An antibody at this site must cover hydrophobic side chains on a largely helical surface while accommodating the glutamates among them. The target is a homing endonuclease LAGLIDADG domain-containing protein from Bacteroidota. All structures here, and every gain, loss or tie, are computed rather than measured.

Target sequence: MNKYQDFTYDLVPPTWPVCFIKSCPMAEDCIRHLAGTVLSDDVAFGAAVYPTALKNGKCCKFKQIRVIHAAWGFDTIFNQVKRKDSASLRNSIKEYLGGHGTYYRYHNGKLLLTPEQQEWIVSLFLSYGYTENLKFDNYKDIYDFS

Starting antibody Fv: VH: QVQLQQSGADLVRPGASVKLSCTASGFSLSKSFIHWVKQRPEQGLEWIGRINTKNGDTKYAPKFQDKATLTADTSSNTAYLQLSSLTSEDTAVYYCGRDWILSSWGQGTTLTVSS VL: DIVMTQSQKLMSTSVGDRVSITCKASQIIKDGIAWYQQKPGQSPKPLIYLASTRFTGVPDRFTGSGSGTDFTLTINNVQSDDLADYFCLQLLSFPLTFGAGTKLELK

Co-folded model of the target and the binder:
Amino acid sequence: MNKYQDFTYDLVPPTWPVCFIKSCPMAEDCIRHLAGTVLSDDVAFGAAVYPTALKNGKCCKFKQIRVIHAAWGFDTIFNQVKRKDSASLRNSIKEYLGGHGTYYRYHNGKLLLTPEQQEWIVSLFLSYGYTENLKFDNYKDIYDFS
Amino acid sequence: QVQLQQSGADLVRPGASVKLSCTASGFSLSKSFIHWVKQRPEQGLEWIGRINTKNGDTKYAPKFQDKATLTADTSSNTAYLQLSSLTSEDTAVYYCGRDWILSSWGQGTTLTVSS
Amino acid sequence: DIVMTQSQKLMSTSVGDRVSITCKASQIIKDGIAWYQQKPGQSPKPLIYLASTRFTGVPDRFTGSGSGTDFTLTINNVQSDDLADYFCLQLLSFPLTFGAGTKLELK
Repeated sequence: MNKYQDFTYDLVPPTWPVCFIKSCPMAEDCIRHLAGTVLSDDVAFGAAVYPTALKNGKCCKFKQIRVIHAAWGFDTIFNQVKRKDSASLRNSIKEYLGGHGTYYRYHNGKLLLTPEQQEWIVSLFLSYGYTENLKFDNYKDIYDFS
Repeated sequence: QVQLQQSGADLVRPGASVKLSCTASGFSLSKSFIHWVKQRPEQGLEWIGRINTKNGDTKYAPKFQDKATLTADTSSNTAYLQLSSLTSEDTAVYYCGRDWILSSWGQGTTLTVSS
Repeated sequence: DIVMTQSQKLMSTSVGDRVSITCKASQIIKDGIAWYQQKPGQSPKPLIYLASTRFTGVPDRFTGSGSGTDFTLTINNVQSDDLADYFCLQLLSFPLTFGAGTKLELK
């Protein structure tokens, strides 16, 4: 199937478990299986889903292939924010994302915000009464490895 | 996964008080707003109030200001709605909801106030 | 208090149709509106926030539009699974207020 021709192993996060179970009834819809099919020839070991994950036709590690609309960059979302609120909002986002350094990785696009993270952050701004320009600086579609 | 688990159905007498619970899993309550919403078939959905679980700040709809008390216990990851001086008008399903945009809802608690 | 008016209490439709559900605010709320779906015996499910942004997992046949006071939830290519009550909620000012709801049913 040509639908995932842009999927390559370098998209798969380090240490993220892949799957090689040929008999899995959900294999064509599973991103872990897709990742296993594109494994680089020079990779000799790594995290994988064990056959014991598949029980009675169900898999506890099944992950549906999804393309999600990811985002990064916090300049736009602060454009209309009053000076009195800016530090508190920024610190709340830092705490949510896991600290100062991680915040700036999301700001610079080294990490990408999932739709769920985007919803949480927008919700924070709404709680301060902001409804305008609640957008991030950049968006792109990526495969969902969450 | 994110989930809000509410306490089970309750039957109480008029004049009593009741405390409904909403336990979070998959996220920390201390980083959320928790809203409470009342639903009756003929009256629709009514916002009761919200609690900022980090600092305990509350806001209530005026209708519920003297009826409802919102609290949270971050150590048990649980928010509470206490309803006082119960009347038949308090018979309803009560929902808790996560964050400002109510992105996740509990399953609801049916409260019946009957003599 | 900001009153949210859903003038359509009941709408009949067929699978495959396009349906528009309206909500009017009694004063300007900018884009501070959300939409929820509720099926009998279930809690509400989020659909749209900020007038037009879909919540995670919501199919793209659900779209929101409008600004200011007049808002619309549009369901394209209605499915039987879409038969439910639909509520708007204003998120701009306390107390938060819901519309009375619009029930969508099959002809």

Numbering runs sequentially along each chain. Each candidate is compared with the parent sequence, the best design so far.

Light-chain Leu92 grazes target Gly129 and Thr131. Is L92S likely to gain or lose affinity?

Likely neither; predicted affinity holds, and the parent sequence stays. Serine grazes only Thr131, suggesting that leucine's bulk contributes little here.

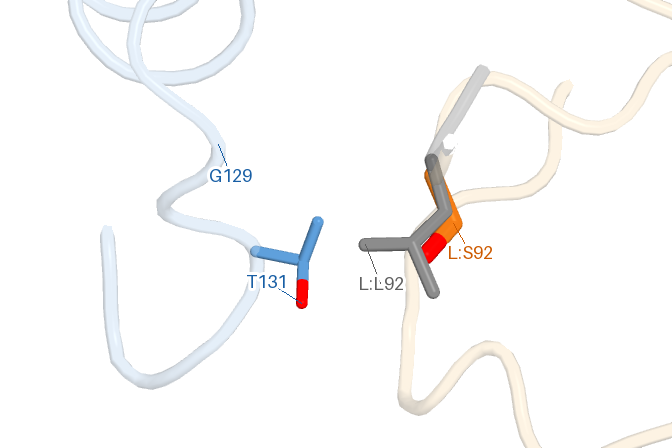
Light-chain L92S is shown with the old side chain gray, the new one orange, and target Gly129 and Thr131 blue. These views use one predicted model apiece and draw its polar contacts as dashes; the text follows the consensus of the predictions, so the two can differ.

Light-chain Lys30, in CDR-L1, rests against target Glu132. How does K30N affect binding strength?

Predicted strength is about unchanged, so lysine stays. Asparagine keeps that contact and hydrogen-bonds to target Thr131, perhaps offsetting the lost positive charge.

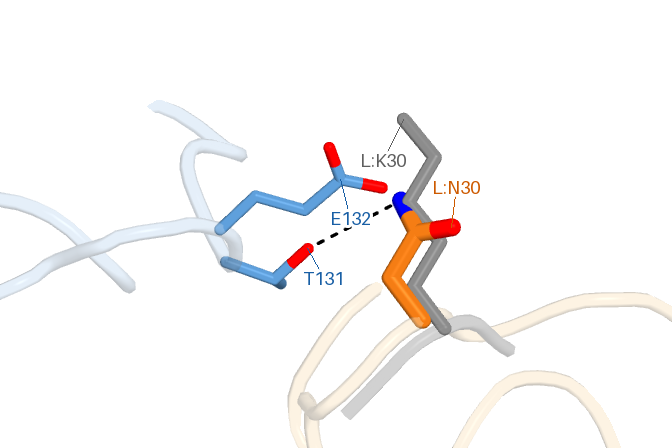
Light-chain K30N appears with target Thr131 and Glu132.

If light-chain L92Y enlarges the CDR-L3 leucine skimming target Gly129 and Thr131, is the complex more or less stable?

Less stable, by prediction, and the mutation is dropped. Tyrosine cannot be placed reliably. Since serine is tolerated, the ring may be too bulky.

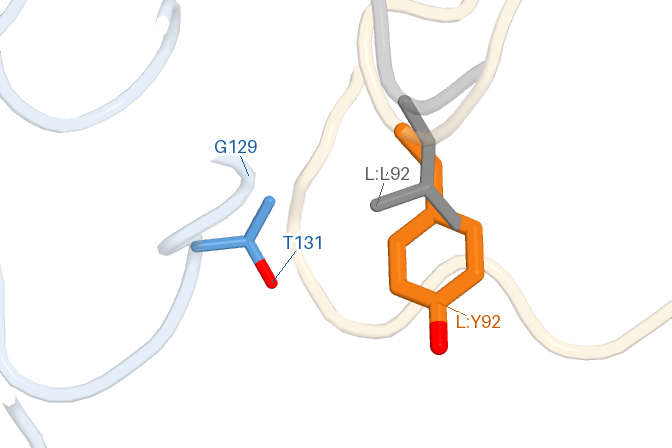
Light-chain L92Y appears with target Gly129 and Thr131.

Light-chain framework residue Tyr49 lies against target Glu119 and Val122. Does Y49N gain or lose affinity?

It is predicted to lose affinity, so tyrosine stays. The new geometry is uncertain, but a small amide probably cannot cover the surface that the ring does.

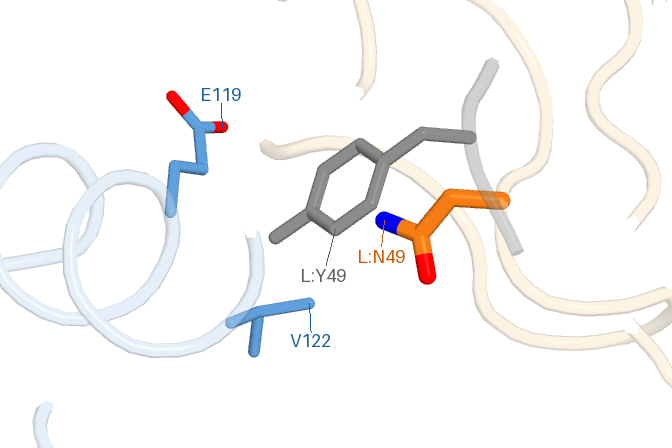
Light-chain Y49N appears with target Glu119 and Val122.

What happens to binding strength when light-chain Y49R replaces that ring on target Glu119 and Val122 with a positive side chain?

Computed strength decreases, and the candidate is set aside. No dependable structure emerges; any attraction to the glutamate apparently fails to replace aromatic packing.

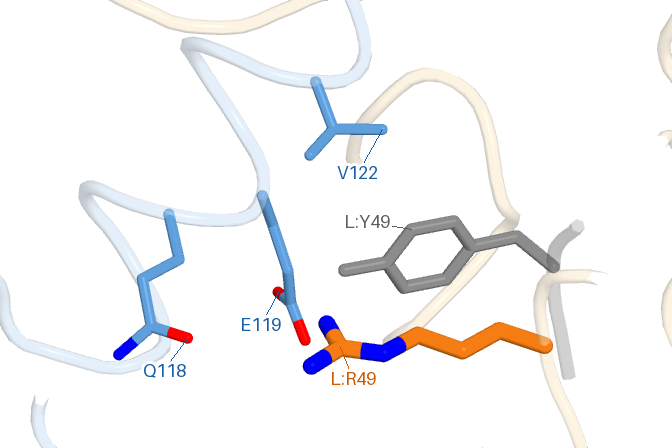
Light-chain Y49R appears with target Gln118, Glu119 and Val122.

Would light-chain Y49K, exchanging the same tyrosine for a flexible amine, make the complex more or less stable?

The modelled complex is less stable, its contacts uncertain. Tyrosine stays, and these substitutions together suggest that its shape matters more than complementary charge.

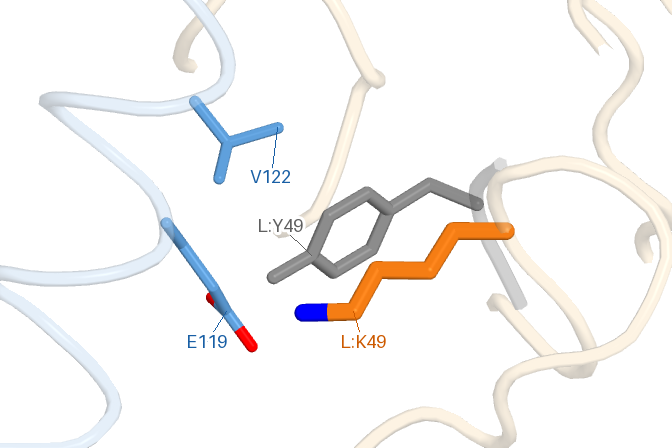
Light-chain Y49K appears with target Glu119 and Val122.

Light-chain Leu50, in CDR-L2, nestles against target Val122 and Leu134. Is L50Y likely to raise or lower affinity?

Predicted affinity falls, so leucine stays. The arrangement is unresolved, but a larger, hydroxyl-tipped ring may fit this hydrophobic patch poorly.

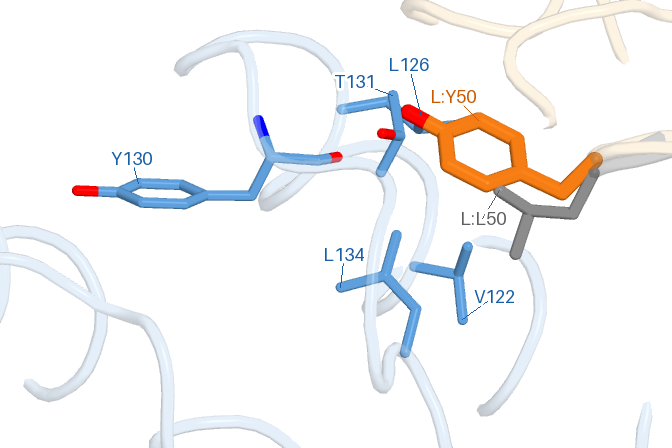
Light-chain L50Y is overlaid on the parent sequence's pose, with target Val122, Leu126, Tyr130, Thr131 and Leu134.

Heavy-chain Lys31 brushes target Glu95 and Trp120, while light-chain Asp31 brushes target Thr131. How do heavy-chain K31M and light-chain D31E together affect binding strength?

Predicted strength increases, and both enter the parent sequence. Methionine, in CDR-H1, packs against target Glu95, Tyr96 and Trp120, with a backbone hydrogen bond to Trp120. The new glutamate still only brushes Thr131. Light-chain Leu92 settles onto target Gly129, while light-chain Thr56 loses its packing on target Glu116. Methionine's fit against aromatic rings is a plausible cause, though the paired mutations cannot be credited separately.

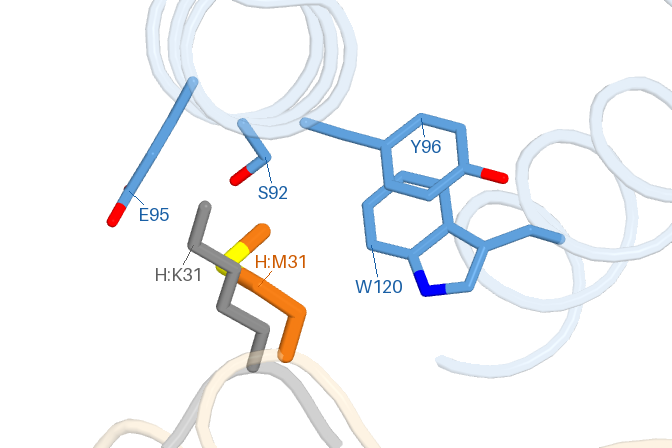
Heavy-chain K31M appears with target Ser92, Glu95, Tyr96 and Trp120.

Heavy-chain Asp99, in CDR-H3, now lightly touches target Trp120 and Ser123. Would D99S make the complex more or less stable?

About equally stable in the prediction, so aspartate stays. Serine grazes only Ser123, and light-chain Leu92 loses its packing on target Gly129. Removing the charge seems insufficient to help.

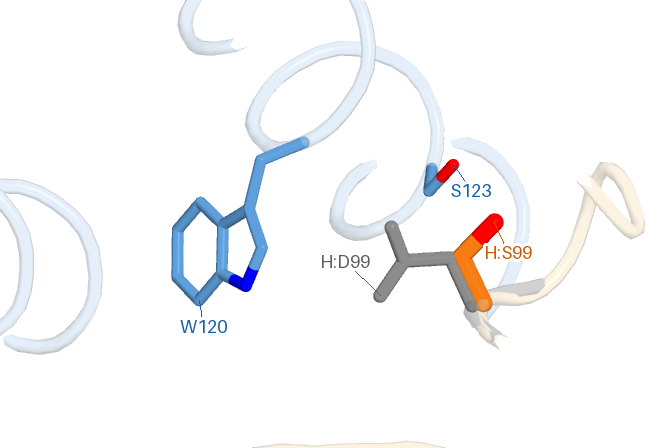
Heavy-chain D99S appears with target Trp120 and Ser123.

Heavy-chain Met31 covers target Glu95, Tyr96 and Trp120. Does M31N gain or lose affinity?

It is expected to lose affinity, so methionine stays. Asparagine merely skims target Ser92, Glu95 and Trp120, without the backbone hydrogen bond. Gains elsewhere, including a salt bridge from light-chain Lys30 to target Glu132, do not compensate. This supports a long, nonpolar side chain here.

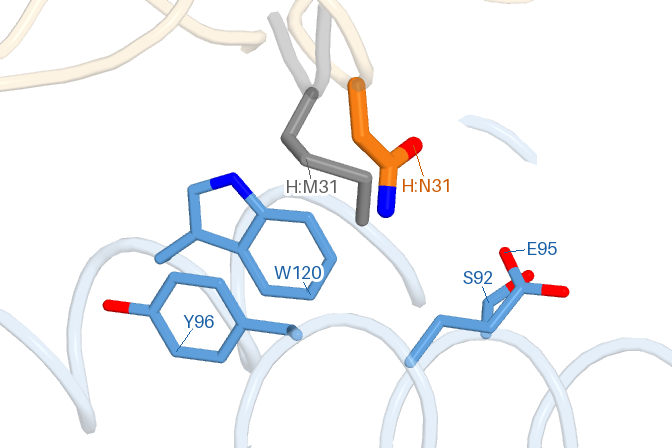
Heavy-chain M31N appears with target Ser92, Glu95, Tyr96 and Trp120.

Heavy-chain Ser103, in CDR-H3, just reaches target Glu119. What does S103Y do to binding strength?

Computed strength is essentially unaffected, and serine stays. Tyrosine only grazes target Glu119 and Trp120, so its ring probably buries little surface.

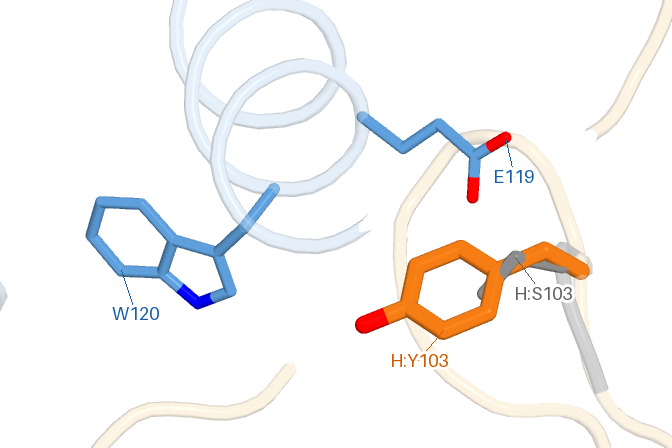
Heavy-chain S103Y appears with target Glu119 and Trp120.

If heavy-chain D99N turns the aspartate bordering target Trp120 and Ser123 into an amide, is the complex more or less stable?

More stable, as modelled, and the mutation is carried forward. Asparagine makes the same faint contacts, while light-chain Phe55 gains packing on target Glu119 and light-chain Leu92 loses it on target Gly129. Local contacts do not explain the gain. Given serine's tie, it may take both losing the charge and keeping the shape.

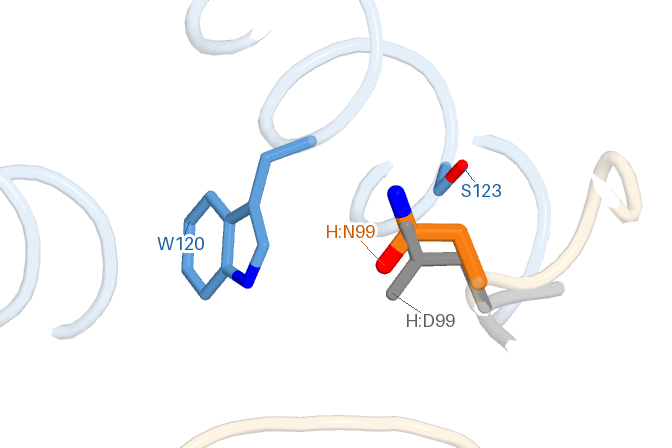
Heavy-chain D99N appears with target Trp120 and Ser123.

Light-chain Phe55, in CDR-L2, now leans on target Glu119. Is F55E likely to gain or lose affinity?

Likely neither; predicted affinity holds, and phenylalanine stays. The new glutamate sits near the like-charged Glu119, and the contacts do not explain why this is tolerated.

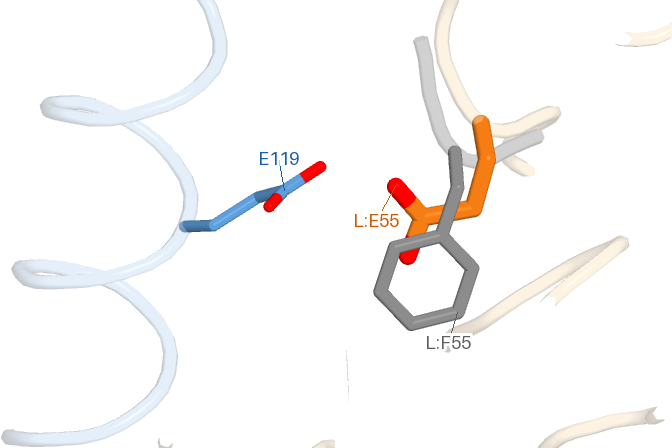
Light-chain F55E appears with target Glu119.

How does binding strength respond when light-chain K30G removes the side chain resting on target Glu132?

Predicted strength increases, and glycine joins the parent sequence. It scarcely touches target Thr131 and Glu132, but its light-chain neighbours Ile29 and Glu31 form backbone hydrogen bonds with Thr131. Light-chain Leu91 gains packing on target Leu126, while light-chain Thr56 loses it on target Pro115. Since asparagine gives no gain in an earlier background, glycine's flexibility may be what lets the loop settle closer.

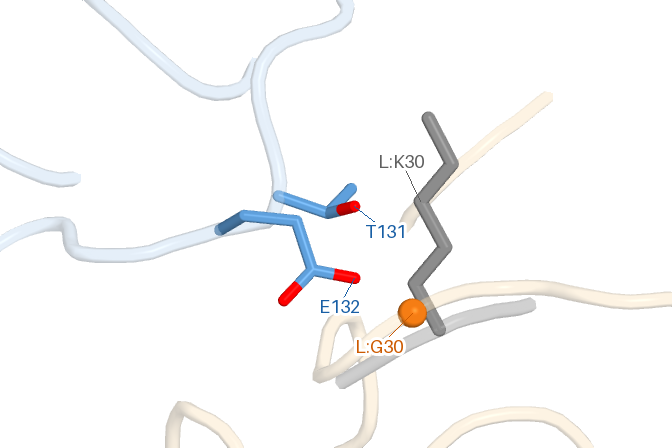
Light-chain K30G appears with target Thr131 and Glu132.

Light-chain Ile29 hydrogen-bonds to target Thr131 through its backbone. Would I29V leave the complex more or less stable?

Computed stability is about equal, so isoleucine stays. Valine keeps the bond. Light-chain Glu31 loses its own bond to Thr131 while light-chain Leu92 gains packing on target Gly129, possibly an even trade.

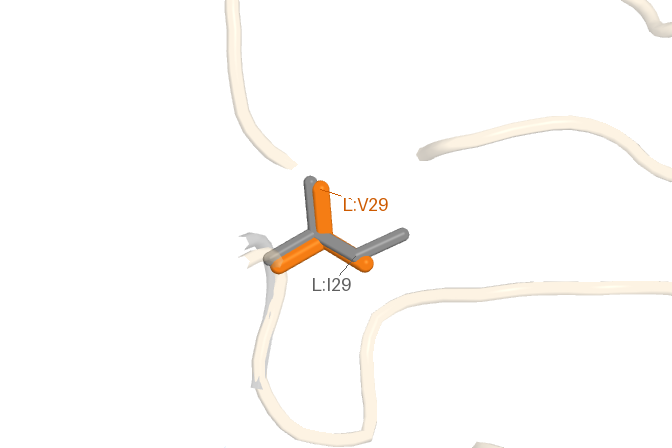
Light-chain I29V is shown with no target residue close enough to draw.

Heavy-chain Trp100, in CDR-H3, lies across target Ser123, Leu126 and Ser127, with a backbone hydrogen bond to Ser123. Does W100Y gain or lose affinity?

Affinity is predicted to hold, and tryptophan stays. Tyrosine reproduces all these contacts, suggesting that either aromatic side chain serves.

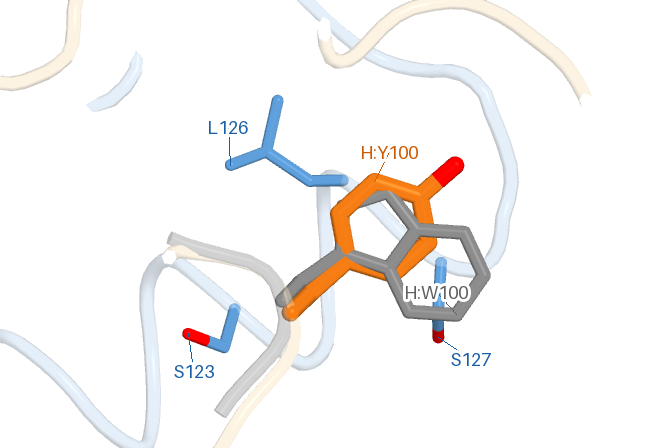
Heavy-chain W100Y appears with target Ser123, Leu126 and Ser127.

The best design carries heavy-chain K31M and D99N with light-chain K30G and D31E. It is predicted to bind far better than the start, with a confidently modelled interface.

Final sequence: VH: QVQLQQSGADLVRPGASVKLSCTASGFSLSMSFIHWVKQRPEQGLEWIGRINTKNGDTKYAPKFQDKATLTADTSSNTAYLQLSSLTSEDTAVYYCGRNWILSSWGQGTTLTVSS VL: DIVMTQSQKLMSTSVGDRVSITCKASQIIGEGIAWYQQKPGQSPKPLIYLASTRFTGVPDRFTGSGSGTDFTLTINNVQSDDLADYFCLQLLSFPLTFGAGTKLELK

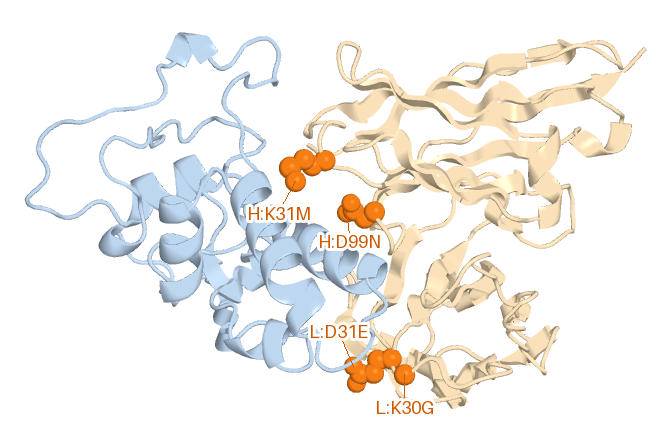
The final complex shows the target in pale blue, the binder in pale orange and the changed side chains as orange spheres.

The predictions favor nonpolar coverage of the target's helices: heavy-chain Met31 on target Tyr96 and Trp120, an aromatic residue at heavy-chain 100 over target Leu126, and light-chain Tyr49 and Leu50 around target Val122. Heavy-chain Phe33 on target Ser127 and the salt bridge from heavy-chain Lys54 to target Glu95 persist, though untested. The predictions also favor neutral asparagine at heavy-chain 99, and glycine at light-chain 30, where the neighbouring backbone can meet target Thr131.

They disfavor asparagine at heavy-chain 31, bulky tyrosine at light-chain 50 or 92, and trading light-chain Tyr49 for a small amide or a positive charge, even with a target glutamate beside it.